# Designing a minibinder against a CzcE family metal-binding protein

The target is a CzcE family metal-binding protein from an Oxalobacteraceae bacterium, possibly a single domain of it: MAVDKETQALLSSRVKEPFGTTAPEAAAQRTITITPTTKYVNVERWEVVRFLVDGKSFTWNFYTLGTPIFEMAAIAPKDINVGKVVVYVQKPYFDPTLDS

The starting design is a helical minibinder of 94 residues: MEKELKRFKKLWNEIDKDDTDSQRAVLSLMIMFPVRQIRKHPQYAKIAKKLYNKLERLMEEGEPYLDKGDKKKIEKLFKEFEKEIKNFIKEVNQ

The predicted pose of the binder on its target:
Amino acid sequence: MAVDKETQALLSSRVKEPFGTTAPEAAAQRTITITPTTKYVNVERWEVVRFLVDGKSFTWNFYTLGTPIFEMAAIAPKDINVGKVVVYVQKPYFDPTLDS
Amino acid sequence: MEKELKRFKKLWNEIDKDDTDSQRAVLSLMIMFPVRQIRKHPQYAKIAKKLYNKLERLMEEGEPYLDKGDKKKIEKLFKEFEKEIKNFIKEVNQ
């Protein structure tokens, strides 16, 4: 087994934060407004997205482990009620399937 | 494309070197640069996908340095991203 202690600690840290990291608002690539009727959002891996929720906002970098599906409440600040919105993280779209 | 690269460099130079979340955010913007080029210019899809795959690999390899806050290695990682984007711009402009 060639995994050292430092690598093991980093892998453990990644498991705790599989859904990405906070990001500064200035880095946001787009804004998605969350309303009471919003059921899900689709985002791409590596996207930095600002979420606007009832006059409050937070910005998230979808620097994720793979392409997870999770409740937005897992990443939203405690003072921002995102309800039960589900986040779908997808690989960035490259392939115009119409060409095949 | 040169304007976008200049903006990435400006953002990188403006962030606090102890702020790894901001560093990750700039690197994420740079990883998504080739994705945006494909959408704007589908004729570059093959070259841009190669760039995306290389930047993704560099980011994954650099993750331990970001977690540790190894400033020297983090700066080297940004320079590698910058170099690969410059090479892409040269290739599509020939």
């Amino acid at each position: 087994m060639a995994v050292d202690k430092e690598t093991q600690a980093l892998l453990s840290s990644r498991v705790k934060e599989p859904f990405g990291t906070t990001a500064p608002e200035a880095a946001a690539q787009r804004t998605i407004t969350i309303t009471p009727t919003t059921k899900y959002v689709n985002v791409e891996r590596w996207e930095v997205v600002r979420f606007l929720v009832d006059g409050k906002s937070f910005t998230w970098n979808f620097y994720t482990l793979g392409t997870p599906i999770f409740e937005m409440a897992a990443i939203a600040p405690k003072d921002i009620n995102v309800g039960k919105v589900v986040v779908y993280v997808q690989k960035p779209y490259f392939d115009p399937t119409l060409d095949s | 494309m040169e304007k976008e690269l200049k903006r990435f460099k400006k953002l990188w130079n403006e962030i606090d070197k102890d702020d790894t979340d901001s560093q990750r955010a700039v690197l994420s913007l740079m990883i998504m640069f080739p994705v945006r080029q494909i959408r704007k210019h589908p004729q570059y899809a093959k070259i841009a996908k190669k760039l995306y795959n290389k930047l993704e690999r560099l980011m994954e390899e650099g993750e331990p340095y970001l977690d540790k806050g190894d400033k020297k290695k983090i700066e080297k990682l940004f320079k590698e991203f910058e170099k690969e984007i410059k090479n892409f711009i040269k290739e599509v402009n020939q």

The site centres on the target's strand residue Trp46, with Glu44, Arg45 and Asn61 nearby. Around them, target loops present Tyr63, Pro92 and Phe94, and a stretch from Thr22 to Gln29 extends the surface. The binder covers this site with its second and third helices.

All structures and binding effects here are computed estimates that await experimental confirmation. Each round mutates the parent, meaning the best design so far, and is compared with it.

## Around the edges of the site

The first round makes Leu29Tyr in the binder's second helix, where leucine packs against target Ala27 and Gln29. Of the two, parent and variant, neither is predicted to be the better binder. Tyrosine reaches the same residues, so its larger ring seems to add little. The parent stays.

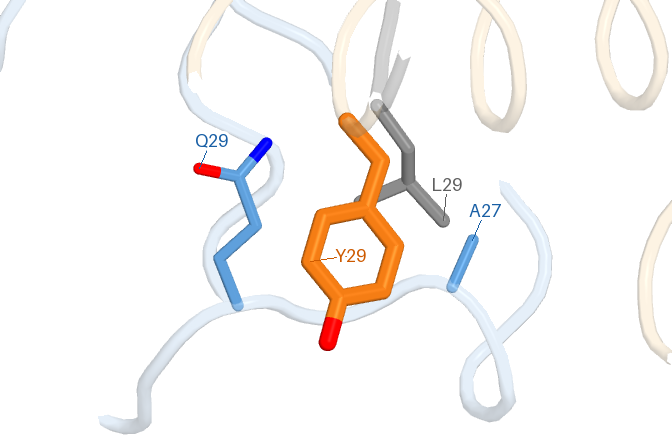
Binder mutation Leu29Tyr beside target Ala27 and Gln29, with the old side chain gray, the new one orange and target residues blue. Each close-up shows one of several predicted models, with close polar atoms joined by dashes; the discussion ignores those that don't recur across predictions.

Next comes Tyr52Phe in the third helix. The tyrosine hydrogen-bonds to target Trp46 and packs against Trp46, Pro92 and Phe94. Relative to the parent, the predicted interaction is neither stronger nor weaker. Phenylalanine keeps the packing while binder Glu56 picks up a hydrogen bond to Trp46, suggesting that the hydroxyl is dispensable. Tyrosine remains.

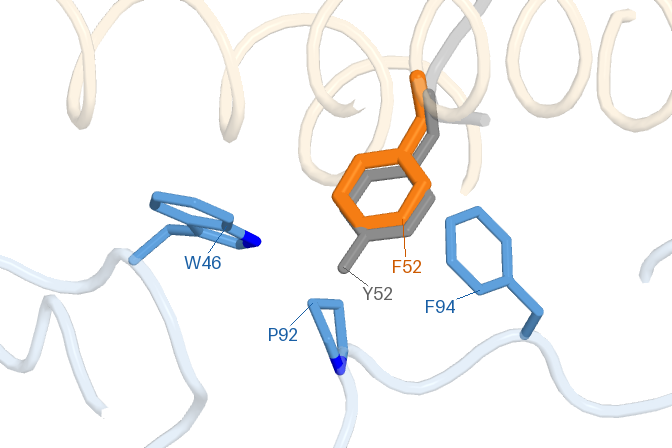
Tyr52Phe with target Trp46, Pro92 and Phe94.

Asp67Leu replaces a third-helix residue that has no persistent contact with the target. Scoring it suggests essentially unchanged binding. Leucine does reach target Leu10, but this peripheral hydrophobic contact apparently counts for little, and the mutation is dropped.

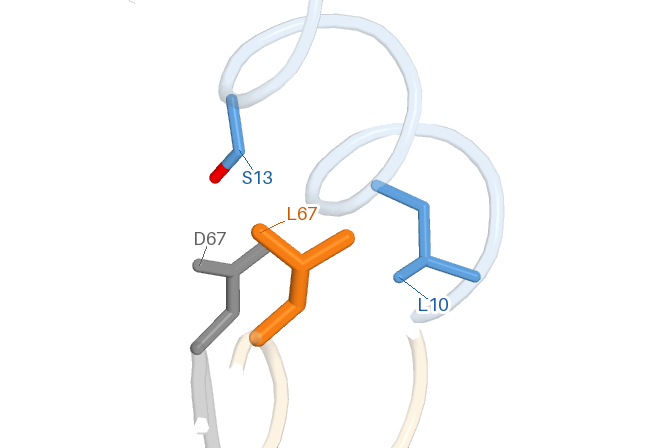
Asp67Leu with target Leu10 and Ser13.

## The side facing target Asn61 and Tyr63

Gln23Val/Arg24Ile alters neighbours in the second helix. Gln23 makes no lasting target contact, while Arg24 packs on target Tyr63 and forms a backbone hydrogen bond with Asn61. Together, the mutations leave the predicted affinity about where it was. Val23 stays clear of the target, and Ile24 keeps the Tyr63 packing without the hydrogen bond. Neither is carried forward from this round.

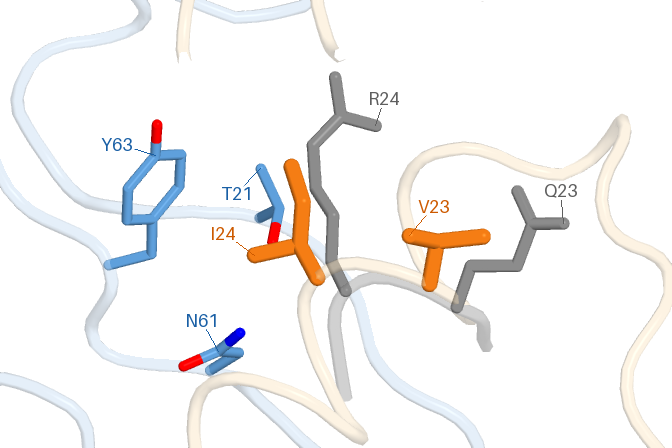
Gln23Val/Arg24Ile with target Thr21, Asn61 and Tyr63.

Arg24Ile/Phe78Tyr pairs the same replacement of the arginine that touches Asn61 and Tyr63 with a mutation in the fourth helix, where Phe78 has no steady target contact. Of the two designs, the variant is the better predicted binder, and it becomes the parent. Ile24 again packs on Tyr63, Tyr78 stays off the interface, and binder Asp21 gains contact with target Thr21. Neither mutation is tested alone, and the contacts do not explain why this pair outperforms the previous one.

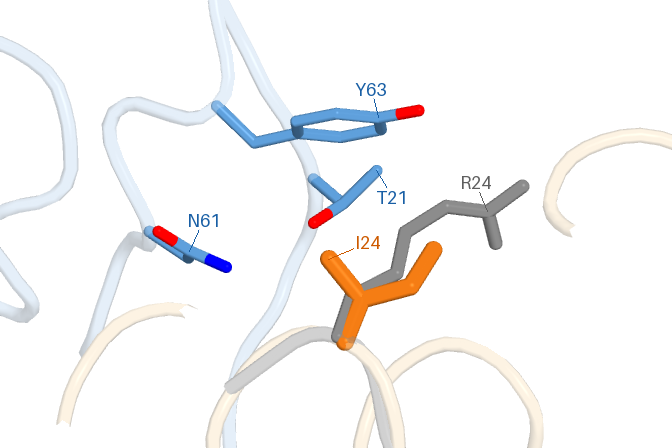
Arg24Ile with target Thr21, Asn61 and Tyr63.

Ile24Val trims a carbon from the side chain now resting on target Tyr63. Relative to the parent, the modelled interaction is weaker. Valine still touches the ring, but probably covers it less fully than the longer isoleucine or arginine. Ile24 is kept.

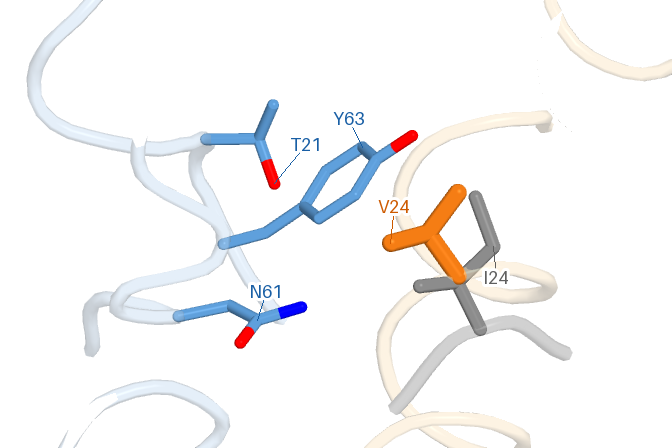
Ile24Val with target Thr21, Asn61 and Tyr63.

Glu63Leu changes the binder's Glu63, a third-helix residue that packs against the target's Tyr63. Scoring the mutation suggests poorer binding, so glutamate stays. Leucine also packs on the ring, but cannot accept the hydrogen bond that glutamate makes with it in several other models. That bond is absent in this parent, so a preference for a polar residue is only a tentative explanation.

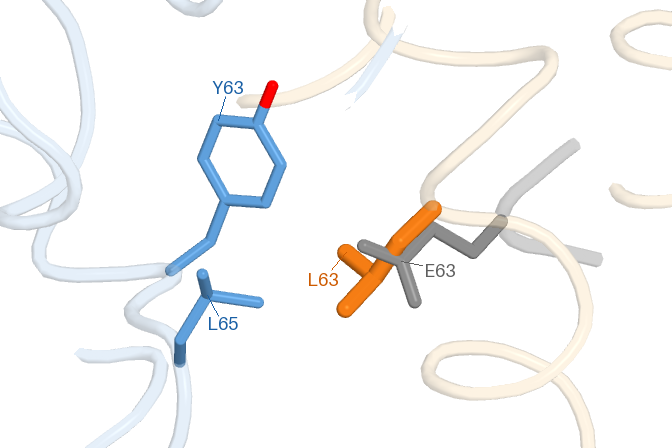
Binder Glu63Leu with target Tyr63 and Leu65.

## Around target Trp46 and Phe94

Tyr52Phe returns on the current parent, where tyrosine still hydrogen-bonds to target Trp46 and packs on Trp46, Pro92 and Phe94. The change does not appreciably alter the computed affinity. The ring again keeps its partners, although binder Glu60 loses its salt bridge with target Arg45. This supports the idea that the ring does the work here, and the parent stands.

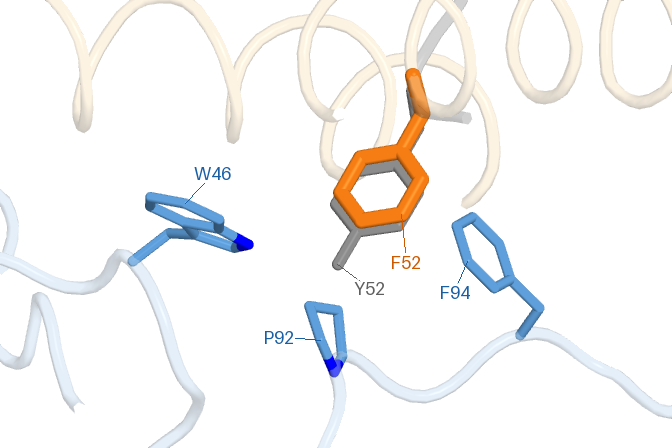
Tyr52Phe on the updated parent, with target Trp46, Pro92 and Phe94.

Ser28Ile/Lys49Arg involves both contact helices. Ser28 packs against target Trp46 and hydrogen-bonds to Asn61, whereas Lys49 only grazes target Asp99. Of the two designs, the parent is by far the better predicted binder and is retained. The variant cannot be placed on the target with confidence, so its contacts cannot be read. A branched side chain may crowd the space that serine occupies, but the effects of the two mutations cannot be separated.

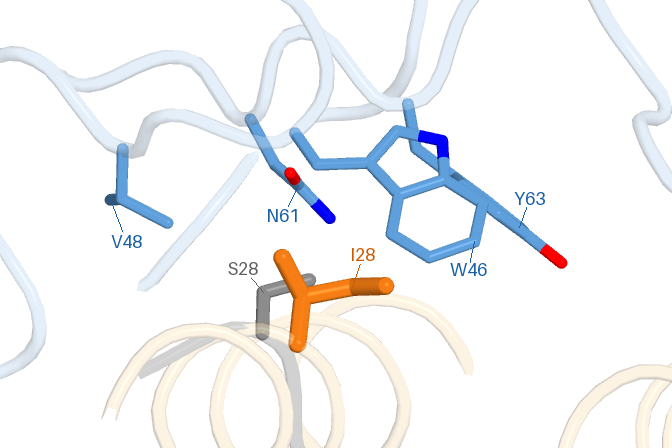
Ser28Ile with target Trp46, Val48, Asn61 and Tyr63.

Ser28Gly, on its own, removes the side chain lying against target Trp46 and Asn61. Relative to the parent, the predicted interaction is much weaker. Glycine merely brushes target Gln29 and Trp46, and the hydrogen bond to Asn61 is gone. Glycine also tends to destabilize helices. Serine, which stays, probably suits this spot by being small while still offering a hydroxyl.

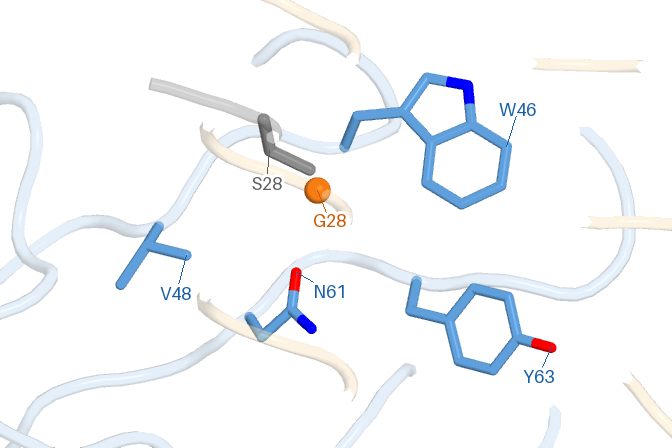
Ser28Gly with target Trp46, Val48, Asn61 and Tyr63.

Ala45Ile/Tyr52Glu changes the third helix, where Ala45 touches target Leu98 and Tyr52 sits against Trp46, Pro92 and Phe94. Scoring the pair suggests poorer binding, and both are discarded. Ile45 still touches Leu98, but Glu52 scarcely reaches Trp46 and Phe94. Binder Met59 also loses Trp46, and Glu56 loses its salt bridge to target Arg45. A charge in place of a ring on this hydrophobic patch is a plausible cause, though it is not isolated.

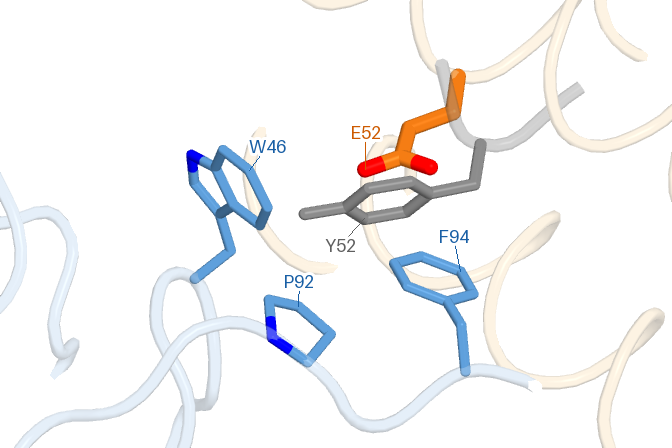
Tyr52Glu with target Trp46, Pro92 and Phe94.

Glu56Lys reverses the charge of a third-helix residue that forms a salt bridge with target Arg45 and packs on Trp46. The expected affinity is about the same. Lysine gives up those contacts and sits near the like-charged Arg45, so the salt bridge seems to contribute little, perhaps because water screens it. Glu56 remains.

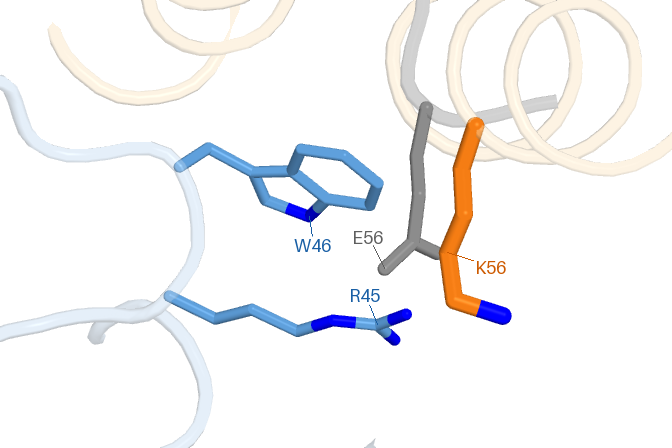
Glu56Lys with target Arg45 and Trp46.

Ile38Tyr puts a ring where the second helix packs against target Phe94. Neither parent nor variant is clearly the better predicted binder, so the parent stays. Tyrosine makes no persistent target contact, but binder Arg39 now packs on target Tyr93 and Phe94 and forms a backbone-to-backbone hydrogen bond with Asp95. Those gains may offset the loss.

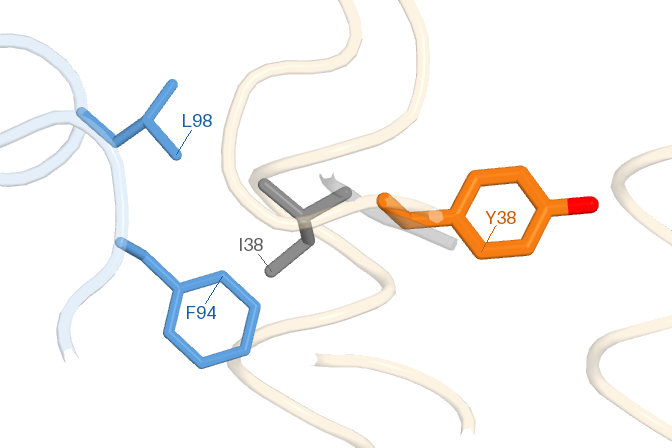
Ile38Tyr with target Phe94 and Leu98.

## The second helix and the surface at target Ala27

Leu29Val shortens the side chain that meets target Ala27 and Gln29. Relative to the parent, the predicted interaction is stronger, and Val29 is carried forward. Valine keeps both contacts and adds target Val48, while binder Leu11 reaches Ala27. A compact side chain may let the binder settle closer to this surface.

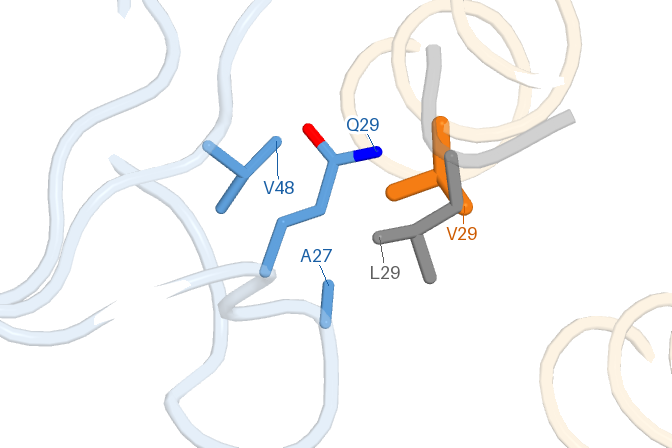
Leu29Val with target Ala27, Gln29 and Val48.

Val29Tyr enlarges the same position, now in contact with target Ala27, Gln29 and Val48. Scoring it suggests much poorer binding, so valine stays. Tyrosine keeps Ala27 and Gln29 but loses Val48. Tyrosine matched leucine in the first round, so the likely reading is that both larger residues miss the close fit that valine allows, although the surrounding design has also changed since then.

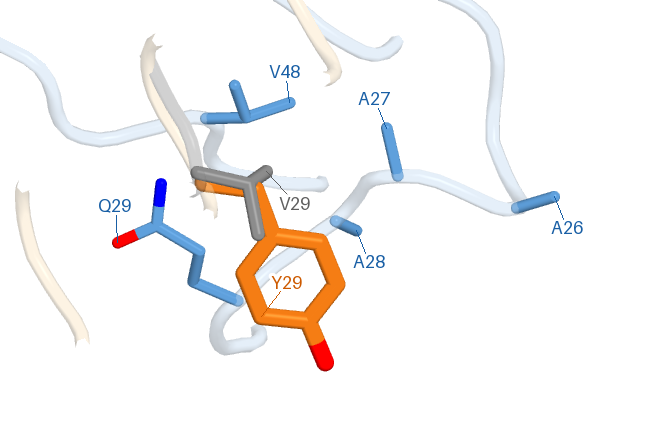
Val29Tyr with target Ala26, Ala27, Ala28, Gln29 and Val48.

Pro34Ala replaces a second-helix proline that has no steady contact with the target. The change increases the predicted affinity, and the variant becomes the parent. Alanine does not touch the target either, but the third helix gains contacts: binder Lys46 packs on target Leu98, Lys49 packs on Asp99, and Asn53 hydrogen-bonds to Asp99. Meanwhile binder Val29 loses target Val48, Met32 loses Glu44, and Arg39 loses its hydrogen bond to the Tyr93 backbone. Proline interrupts helical hydrogen bonding, so alanine may regularize the helix and shift how the binder sits.

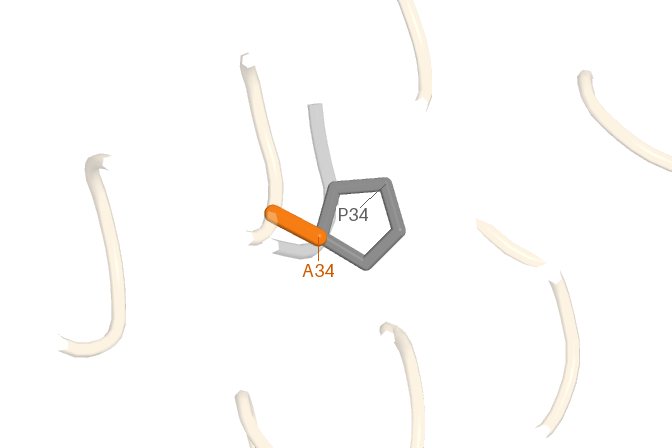
Pro34Ala, with no target residue close enough to be drawn.

## The third helix at target Trp46

Tyr52Met swaps the ring, which in this parent packs on target Trp46 and Phe94, for a flexible hydrophobic chain. Of the two designs, the parent is the better predicted binder and is kept. Methionine holds Phe94 but loses Trp46, and binder Lys49 and Asn53 lose their packing and hydrogen bond with target Asp99. New contacts along the second helix, including Val29 with target Val48, evidently do not compensate. Given that phenylalanine is tolerated, this position appears to need a ring more than hydrophobicity alone.

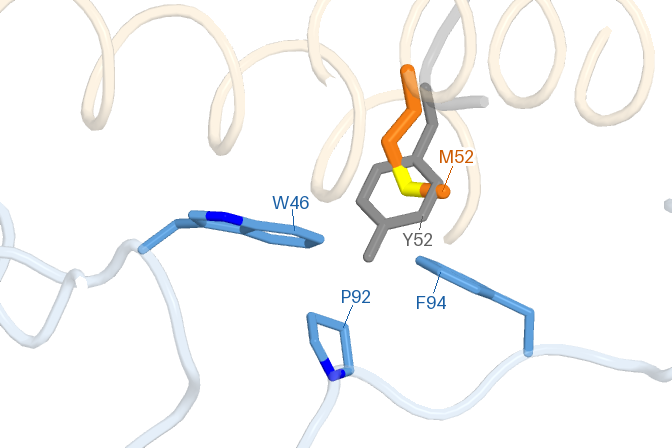
Tyr52Met with target Trp46, Pro92 and Phe94.

## The whole interface

The best design carries Arg24Ile/Leu29Val/Pro34Ala/Phe78Tyr. It is predicted to bind far better than the starting design, and its modelled interface is confident.

Its sequence is: MEKELKRFKKLWNEIDKDDTDSQIAVLSVMIMFAVRQIRKHPQYAKIAKKLYNKLERLMEEGEPYLDKGDKKKIEKLYKEFEKEIKNFIKEVNQ

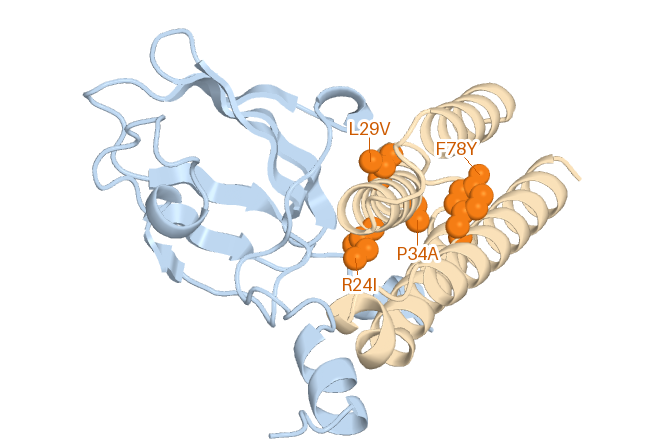
The final complex, with the target pale blue, the binder pale orange and the side chains that differ from the start as orange spheres.

The predictions favor a binder that surrounds target Trp46, here with Ser28, Ile31, Met32, Tyr52 and Glu56, and continues onto Pro92 and Phe94 with Val35. The clearest preferences are for a small hydrogen-bonding serine at binder position 28, facing target Asn61, and an aromatic ring at position 52, spanning target Trp46 and Phe94. Position 29 does best with compact valine against target Ala27 and Gln29, though its Val48 contact does not reliably track the outcome. Beside target Tyr63, the models prefer isoleucine to valine at binder position 24 and glutamate to leucine at position 63.

They also favor alanine over proline at binder position 34, which accompanies closer contact between the third helix and target Leu98 and Asp99. Binder Tyr78 is retained, but its own contribution is unknown. Charge reversal at position 56, tyrosine at 38 and leucine at 67 make little predicted difference. The changes to avoid are glycine at 28, larger residues at 29 and loss of the ring at 52. Bulk at 28 is also suspect, although it is tested only alongside another mutation.